The target was a glutamine amidotransferase domain-containing protein, and the binder was a designed 92-residue minibinder. Structures and outcomes alike were computed, not measured: each verdict on binding is a prediction resting on a score for the modelled interface.

Target sequence: MRPNIGISLRITYAKDYDEKRDSLSHDWPKLMEKLGVNIVFIPNSLKNVHSYLTELNLSGFIISGGDNVGDDVERDKTEIEMIKFATKNKIPLFGVCRGMQIINKFFDGTVSVNEKSNHVGKHHTVNIVNRNFFRFFKNRNAKVNSFHNNLIYTENLGCDLIPFATVSGDGTVEGFFHKFFPIIGVMWHPERRTTLESKTLLKHFFVKNPLFIH
Starting design: GAEERKAELRREIAEALAELERVRRENPGVTPEMRRLVRRIARLLKRLRRIDEADGRDGATLRSFSSIVHSFIKDLPDLMNIFLDVKYSDSD

Computed backbone of the complex, before any changes:
């Protein structure tokens, strides 16, 4: 049986009228198919997210990217419930870009806005700084895409979040994992022009052995 | 003031954590006392978080205490449920 992975959704609006929609890039279903997993959408409009998650037999969670934390209260609430549920039940959870940022906030970290960010619309190099992650990257210096204005500095990491990828010279964290729970966050978008490294990391985390991070 | 309130919260949290460690050392399983202590610690941390947020202050002390709690409860699901339920409740 293929694992069922719950994924959070971006809130968007109809082009010409005020209708909220839950949206997900086609990049995600395409990537999930390559990983050999099923995708399950977690709606932002539910009053009782906990009951919904309890009744699904989910093997993992993805907190998707796009927009900023705080832009949509319904999305934030839904994603907090997903992180809470995953933490309680030790279910693998992976946050992407904004998803990394809301995980950081969940563990009492802070996120900084950089109006002059060198991280938007560019590829940049991150240093892989944790040996448990070395096998997923060809080199200790890996190229990743960058589509974000928000930064997480090492000193502002949430409780028990440990860096595995950093940018040299500016003290920013581009990837972390949790010391005790099977939780990973990355600031890049593995679903966009997926690299072999990102595919291998996600497959190992959701399909093989999430405990490799410990 | 806020600094005095935070100092008192830090003392109460430290005392409750010390008591939790003592009870754990004396008992191999999860006890009603441990449940009560974890609930109390979670409420105290929630109040500390609210003060830090209102002040715009960095939560380094909050994160330090939370780390101690997480280390303690990571393999104790009953206590984990209590801690997270209190942390993310709308009351208290």
């Amino acid at each position: 049986m293929r694992p069922n992975i719950g994924i959070s959704l971006r809130i968007t609006y109809a082009k010409d009228y005020d209708e909220k929609r839950d949206s997900l890039s086609h990049d995600w279903p395409k990537l999930m198919e390559k990983l050999g997993v099923n995708i399950v959408f977690i709606p932002n409009s539910l009053k009782n997210v906990h009951s919904y998650l309890t009744e699904l037999n989910l093997s993992g969670f993805i907190i998707s990217g796009g927009d900023n934390v705080g832009d949509d209260v319904e999305r934030d609430k839904t994603e907090i419930e997903m992180i809470k549920f995953a933490t309680k039940n030790k279910i693998p959870l992976f946050g992407v870009c904004r998803g990394m940022q809301i995980i950081n906030k969940f563990f009492d970290g802070t996120v900084s806005v950089n109006e002059k960010s060198n991280h938007v619309g560019k590829h940049h190099t991150v240093n892989i700084v944790n040996r448990n992650f070395f096998r997923f990257f060809k080199n200790r210096n890996a190229k990743v895409n960058s589509f974000h204005n928000n930064l997480i500095y090492t000193e502002n990491l949430g409780c028990d979040l440990i860096p595995f990828a950093t940018v040299s010279g500016d003290g920013t964290v581009e990837g972390f994992f949790h010391k005790f729970f099977p939780i990973i966050g990355v600031m890049w978008h593995p679903e966009r022009r997926t690299t072999l490294e990102s595919k291998t990391l996600l497959k190992h985390f959701f399909v093989k052995n999430p405990l490799f991070i410990h | 003031g806020a600094e005095e309130r935070k100092a008192e919260l830090r003392r109460e949290i430290a005392e409750a954590l010390a008591e939790l460690e003592r009870v754990r050392r004396e008992n191999p399983g999860v006890t009603p006392e441990m449940r009560r202590l974890v609930r109390r610690i979670a409420r105290l941390l929630k109040r500390l978080r609210r003060i830090d947020e209102a002040d715009g202050r960095d939560g380094a002390t909050l994160r330090s205490f939370s780390s101690i709690v997480h280390s303690f409860i990571k393999d104790l699901p009953d206590l984990m449920n209590i801690f997270l339920d209190v942390k993310y409740s709308d009351s208290d």

In its modelled pose, the starting design met the target through helices 2, 3 and 4 and the loop between the last two. Binder Arg49, Arg63 and Lys87 gathered around target Asp108, while binder Ser67 hydrogen-bonded to target Asp160. Binder His70 lay against target Phe107, Cys159 and Phe180. In the loop, binder Lys74 and Asp75 faced target Lys90. Along helix 4, binder Met80, Leu84 and Tyr88 packed against a surface that included target Ile80, Lys84, Lys88 and Phe181, and binder Asp85 formed salt bridges with target Lys84 and Lys88.

The first step was the mutation arginine 63 to tyrosine, in helix 3. The arginine hydrogen-bonded to the backbone of target Asp108 and Leu157 and packed against target Asp108, Gly158 and Cys159. The mutant was predicted to bind far more weakly, and the parent sequence was kept. Tyrosine held only to Asp108, by packing and a backbone-directed hydrogen bond. Loss of the positive charge beside an aspartate probably contributed.

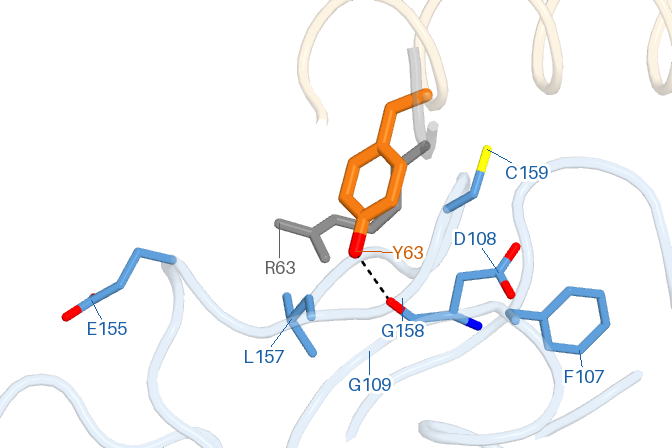
Arginine 63 to tyrosine, with target Asp108, Leu157, Gly158 and Cys159 among the residues drawn. Throughout, dashed lines are the polar contacts of just the one model drawn; the text follows the consensus of the predictions, so the two can differ.

The next step took serine 71 to valine, also in helix 3, where the serine packed against target Phe180. The mutation was computed to be neutral, and the parent sequence was unchanged. Valine still packed against Phe180. Hydrogen bonds gained elsewhere were offset by the loss of contacts from binder Lys87 and Tyr88, which may be why little changed overall.

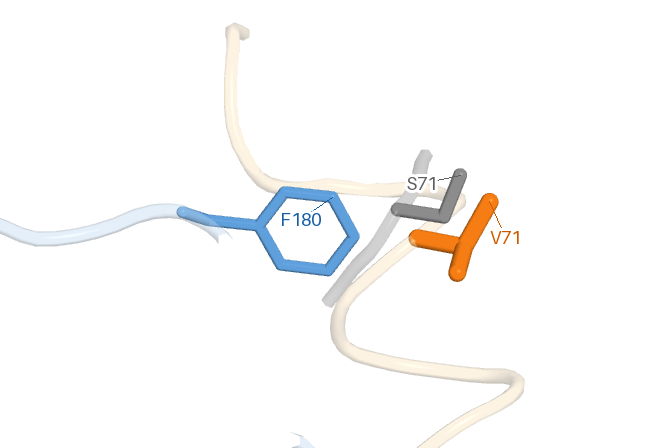
Serine 71 to valine, beside target Phe180.

Aspartate 75 to alanine followed, in the loop after helix 3. The aspartate formed a salt bridge with target Lys90. This mutation was expected to hurt binding and was not carried forward. Alanine made only slight contact with Lys90, and it has no charge to offer a lysine, which is the likely reason.

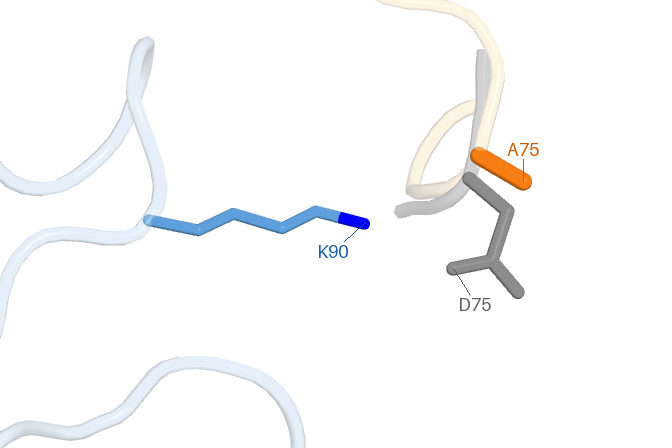
Aspartate 75 to alanine, facing target Lys90.

In helix 4, lysine 87 was then changed to aspartate. The lysine formed a salt bridge with target Asp108 and hydrogen-bonded to the backbone of target Phe106. The change was computed to be highly unfavorable, so the parent sequence stood. The model could not place this variant reliably, so its new contacts cannot be read. Still, exchanging a positive charge for a negative one near Asp108 would be expected to cause repulsion.

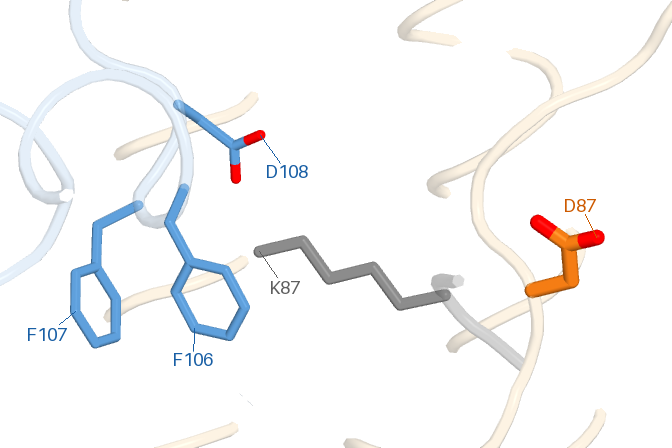
Lysine 87 to aspartate, laid onto the earlier design's pose near target Phe106, Phe107 and Asp108.

Position 71 was revisited with serine 71 to asparagine; the parent serine packed against target Phe180. Predicted binding was about the same, and the mutation was not kept. Asparagine also packed against Phe180. Contacts elsewhere were again both gained and lost, so a polar side chain appeared to be tolerated here as well as a small nonpolar one.

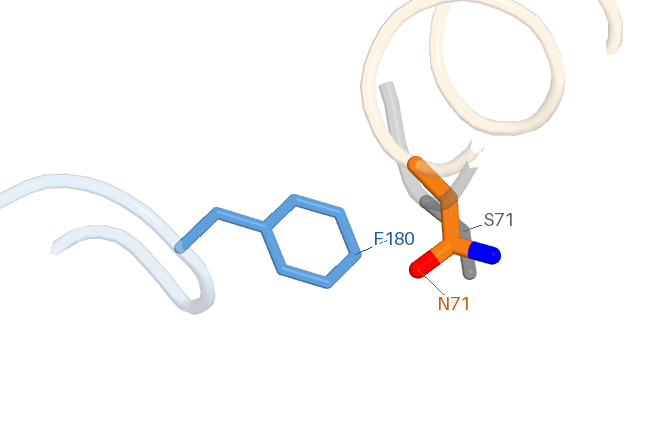
Serine 71 to asparagine, beside target Phe180.

The following step was lysine 74 to histidine, in the loop. The lysine's own backbone hydrogen-bonded to target Lys90, and the residue packed against target Phe180. The mutant was predicted to bind more tightly and became the new parent sequence. Histidine kept both contacts and added packing against target Phe181. An aromatic ring probably suits this pair of phenylalanines better than a flexible, charged chain.

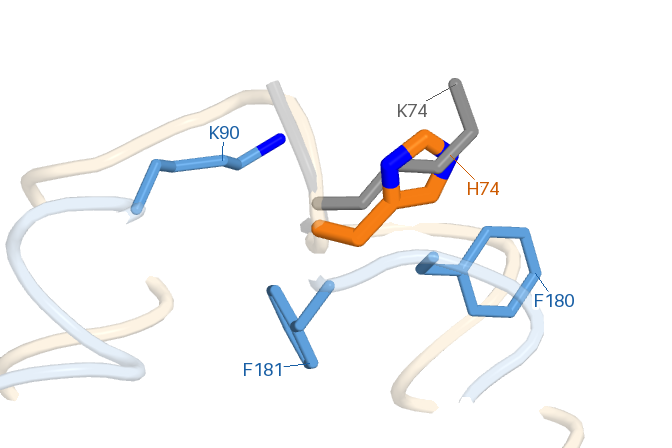
Lysine 74 to histidine, with target Lys90, Phe180 and Phe181.

Two neighboring loop mutations were then made together: histidine 74 to phenylalanine and aspartate 75 to glutamate. The histidine had the contacts just described with target Lys90, Phe180 and Phe181, and the aspartate held its salt bridge with Lys90. The pair was computed to be unfavorable, and neither was carried forward. Phenylalanine packed only against Phe180, and glutamate made no steady contact. The loss of polar contacts with Lys90 may have mattered, but the two mutations cannot be told apart.

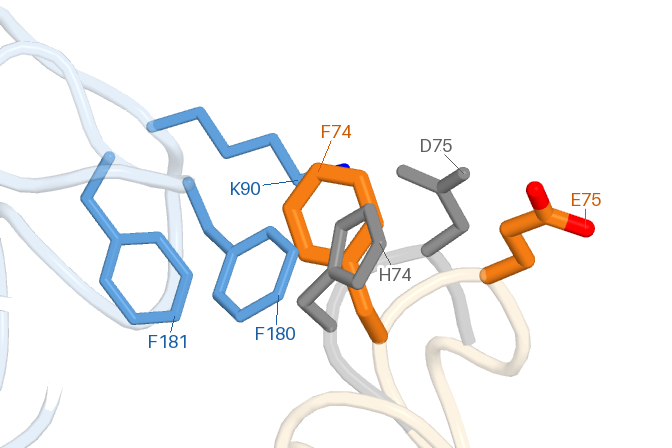
Histidine 74 to phenylalanine with aspartate 75 to glutamate, near target Lys90, Phe180 and Phe181.

Tyrosine 88 to phenylalanine came next, in helix 4. The tyrosine packed against target Ile80 and Phe106 and hydrogen-bonded to the backbone of Phe106. The mutation was expected to help, and it was adopted into the parent sequence. Phenylalanine gave up the hydrogen bond but packed against target Lys84 as well as Ile80 and Phe106. A less polar ring may fit this largely nonpolar contact better.

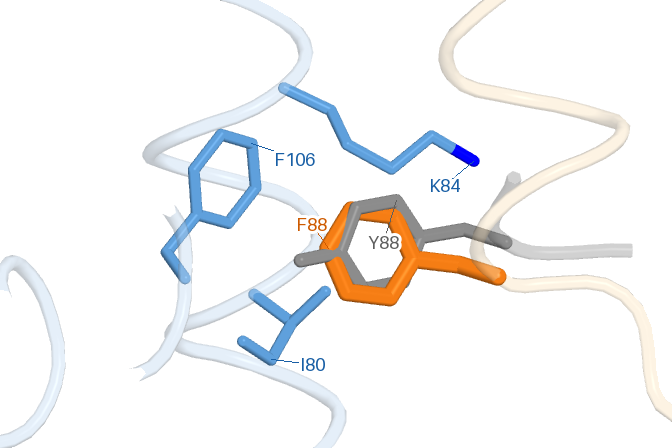
Tyrosine 88 to phenylalanine, with target Ile80, Lys84 and Phe106.

In helix 2, arginine 49 was changed to glutamate. The arginine formed a salt bridge with target Asp108. Binding was predicted to be far weaker, and the parent sequence was retained. Glutamate placed a second negative charge close to Asp108, and the repulsion between them is the likely cause.

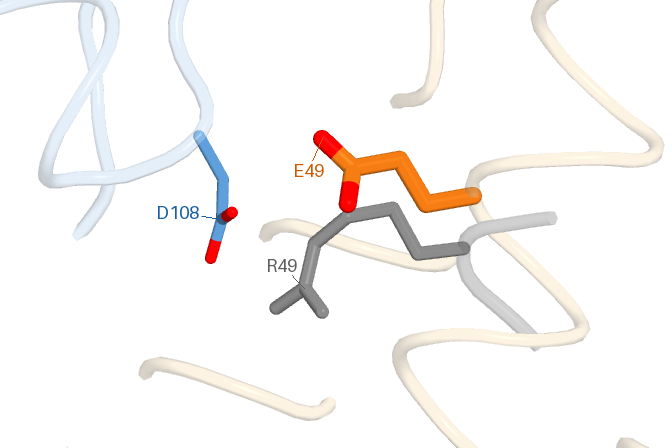
Arginine 49 to glutamate, close to target Asp108.

Methionine 80 to glutamine was tried in helix 4. The methionine packed against target Lys88 and Phe181. This was computed to be strongly unfavorable and was dropped. Glutamine still packed against Phe181 and hydrogen-bonded to the backbone of target Thr87, while binder His70 lost its packing on target Phe107 and Cys159. A polar amide is probably a poorer partner for Phe181 than a nonpolar chain.

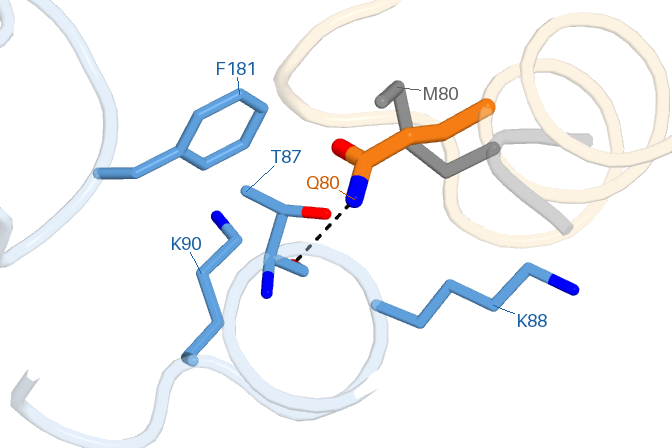
Methionine 80 to glutamine, with target Thr87, Lys88, Lys90 and Phe181.

The loop was tested again with histidine 74 to isoleucine. By now the histidine hydrogen-bonded to target Lys90 and packed against target Phe180 and Phe181. The mutant was expected to hurt binding badly, and the histidine stayed. Isoleucine nevertheless packed against all three target residues, and its backbone hydrogen-bonded to Lys90. The contacts therefore do not account for the size of the drop, though the loss of an aromatic, polar ring may have played a part.

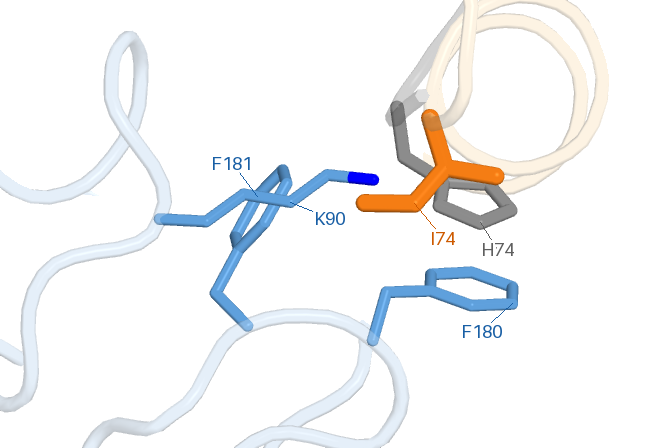
Histidine 74 to isoleucine, with target Lys90, Phe180 and Phe181.

Another double mutation paired arginine 63 to alanine with histidine 74 to lysine. The arginine hydrogen-bonded to the backbone of target Asp108 and Leu157 and packed against Asp108, Gly158 and Cys159; the histidine contacted target Lys90, Phe180 and Phe181. The pair was predicted to bind far more weakly, and both were rejected. Alanine reached only Cys159, while lysine kept the two phenylalanines but not its bond to Lys90. This step alone cannot divide the loss between them.

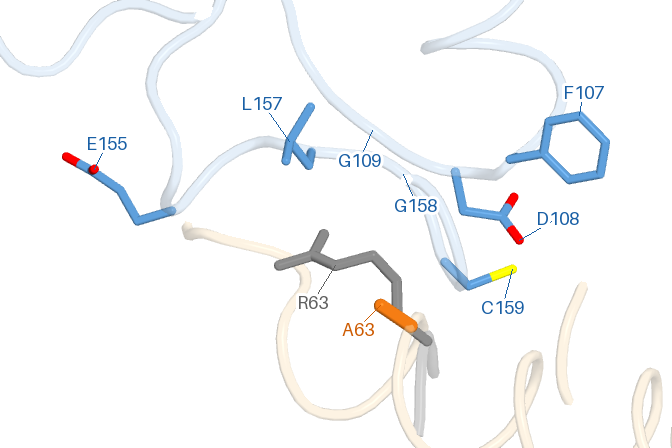
Arginine 63 to alanine, from the double mutant, with target Asp108, Leu157, Gly158 and Cys159 among the residues drawn.

Glycine 59 to phenylalanine and asparagine 81 to serine were next introduced together. The glycine, in the loop before helix 3, had no steady target contact; the asparagine, in helix 4, hydrogen-bonded to target Lys88 and packed against it. Together they were computed to be favorable, and both entered the parent sequence. Phenylalanine 59 packed against target Thr110, and serine 81 kept both contacts with Lys88. The new packing is a plausible source of the gain, but neither mutation was tested alone.

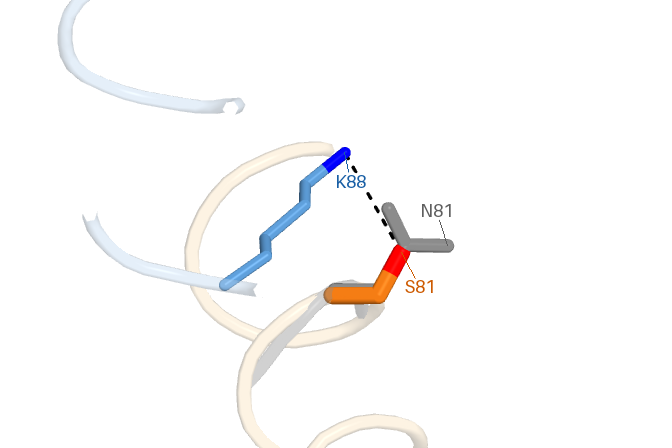
Asparagine 81 to serine, beside target Lys88.

Leucine 84 to glutamate followed, in helix 4. The leucine packed against target Lys84, Thr87, Lys88 and Phe106. The mutation was predicted to weaken binding, and the parent sequence was kept. Glutamate packed against Lys84 and Phe106 and hydrogen-bonded to Thr87. Its charge might have been expected to suit the nearby lysines, but the loss of nonpolar packing probably cost more.

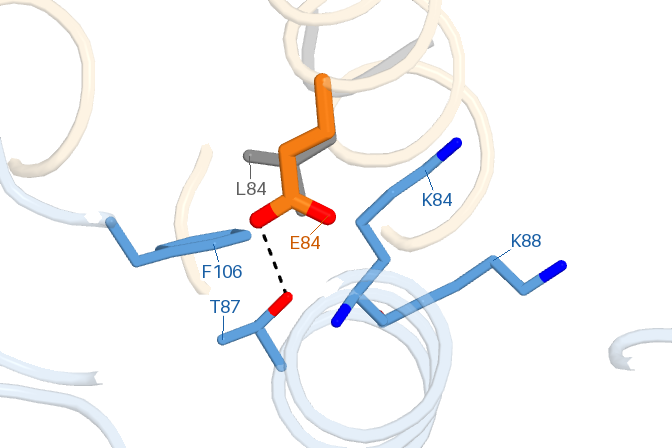
Leucine 84 to glutamate, with target Lys84, Thr87, Lys88 and Phe106.

Serine 71 was mutated once more, this time to leucine. In the current model the serine only grazed target Phe180. Leucine was expected to hurt, and it was not retained. It touched Phe180 just as lightly, while binder His70 lost its packing on target Cys159 and binder His74 its hydrogen bond to target Lys90. Leucine's greater bulk may have disturbed these neighbors.

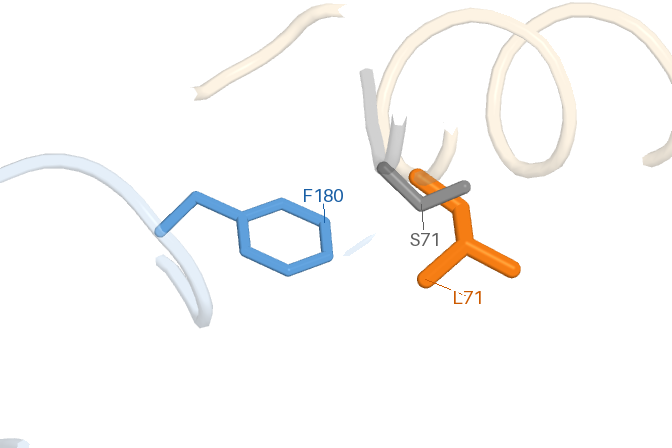
Serine 71 to leucine, beside target Phe180.

Serine 66 to histidine was tried in helix 3, where the serine packed against target Cys159. It was computed to make essentially no difference, so the serine remained. Histidine also packed against Cys159, in keeping with the flat result.

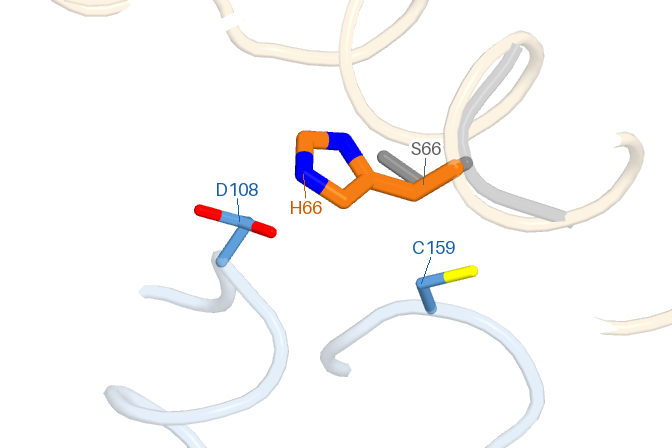
Serine 66 to histidine, with target Asp108 and Cys159.

Arginine 63 to alanine was then made by itself. The arginine hydrogen-bonded to the backbone of target Asp108, Glu155 and Leu157 and packed against Asp108, Gly158 and Cys159. The mutant was predicted to bind much more weakly, and the arginine was kept. Alanine retained only a slight touch on Cys159. It is too short and too nonpolar to replace arginine's hydrogen bonds, so this mutation by itself could account for a large loss.

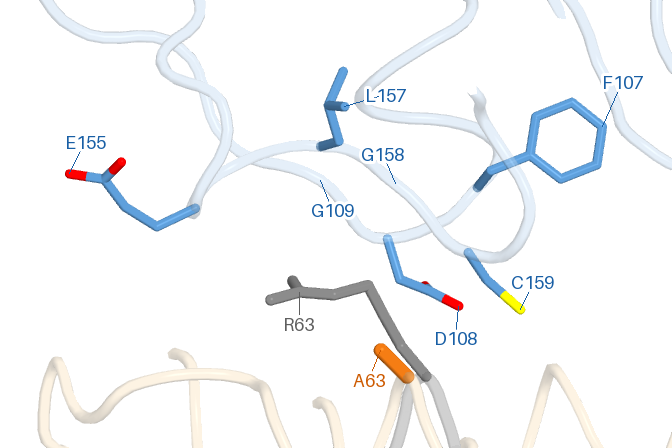
Arginine 63 to alanine, with target Asp108, Glu155, Leu157, Gly158 and Cys159 among the residues drawn.

The best design overall was therefore the parent sequence carrying phenylalanine 59, histidine 74, serine 81 and phenylalanine 88. It was predicted to bind far more tightly than the starting design, with a confidently modelled interface.

Final design: GAEERKAELRREIAEALAELERVRRENPGVTPEMRRLVRRIARLLKRLRRIDEADGRDFATLRSFSSIVHSFIHDLPDLMSIFLDVKFSDSD

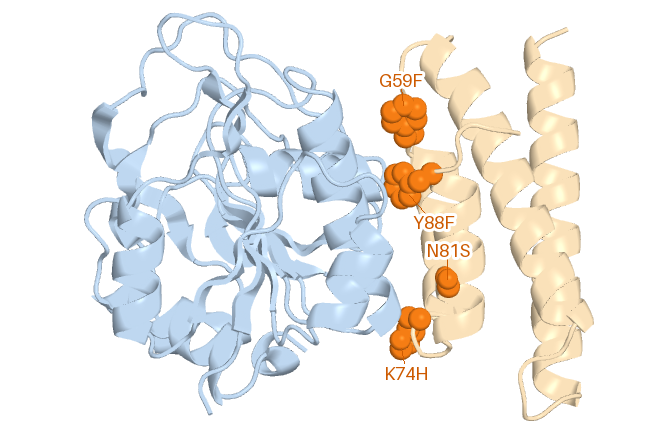
The whole final complex, target in pale blue and binder in pale orange, with the changed side chains as orange spheres.

Taken together, the predictions favor a binder that surrounds target Asp108 with positive charge. Arginine at 63 was preferred to tyrosine or alanine, and acidic residues at 49 and 87 should be avoided. Position 74 favored histidine, which can meet target Lys90, Phe180 and Phe181 together; isoleucine fared much worse, while phenylalanine was tested only alongside another mutation. Helix 4 favored nonpolar side chains at 80 and 84, against target Phe181 and Phe106, and phenylalanine at 88. Aspartate at 75 was preferred to alanine in an early parent sequence, although its salt bridge with Lys90 is absent from the final model. Positions 66 and 71 were more forgiving, but leucine at 71 was unfavorable. Phenylalanine 59 and serine 81 are best kept as a pair, since their separate effects are unknown. Binder Leu62, Ser67, His70 and Asp85 also contact the target, but they were never varied, so their importance remains untested.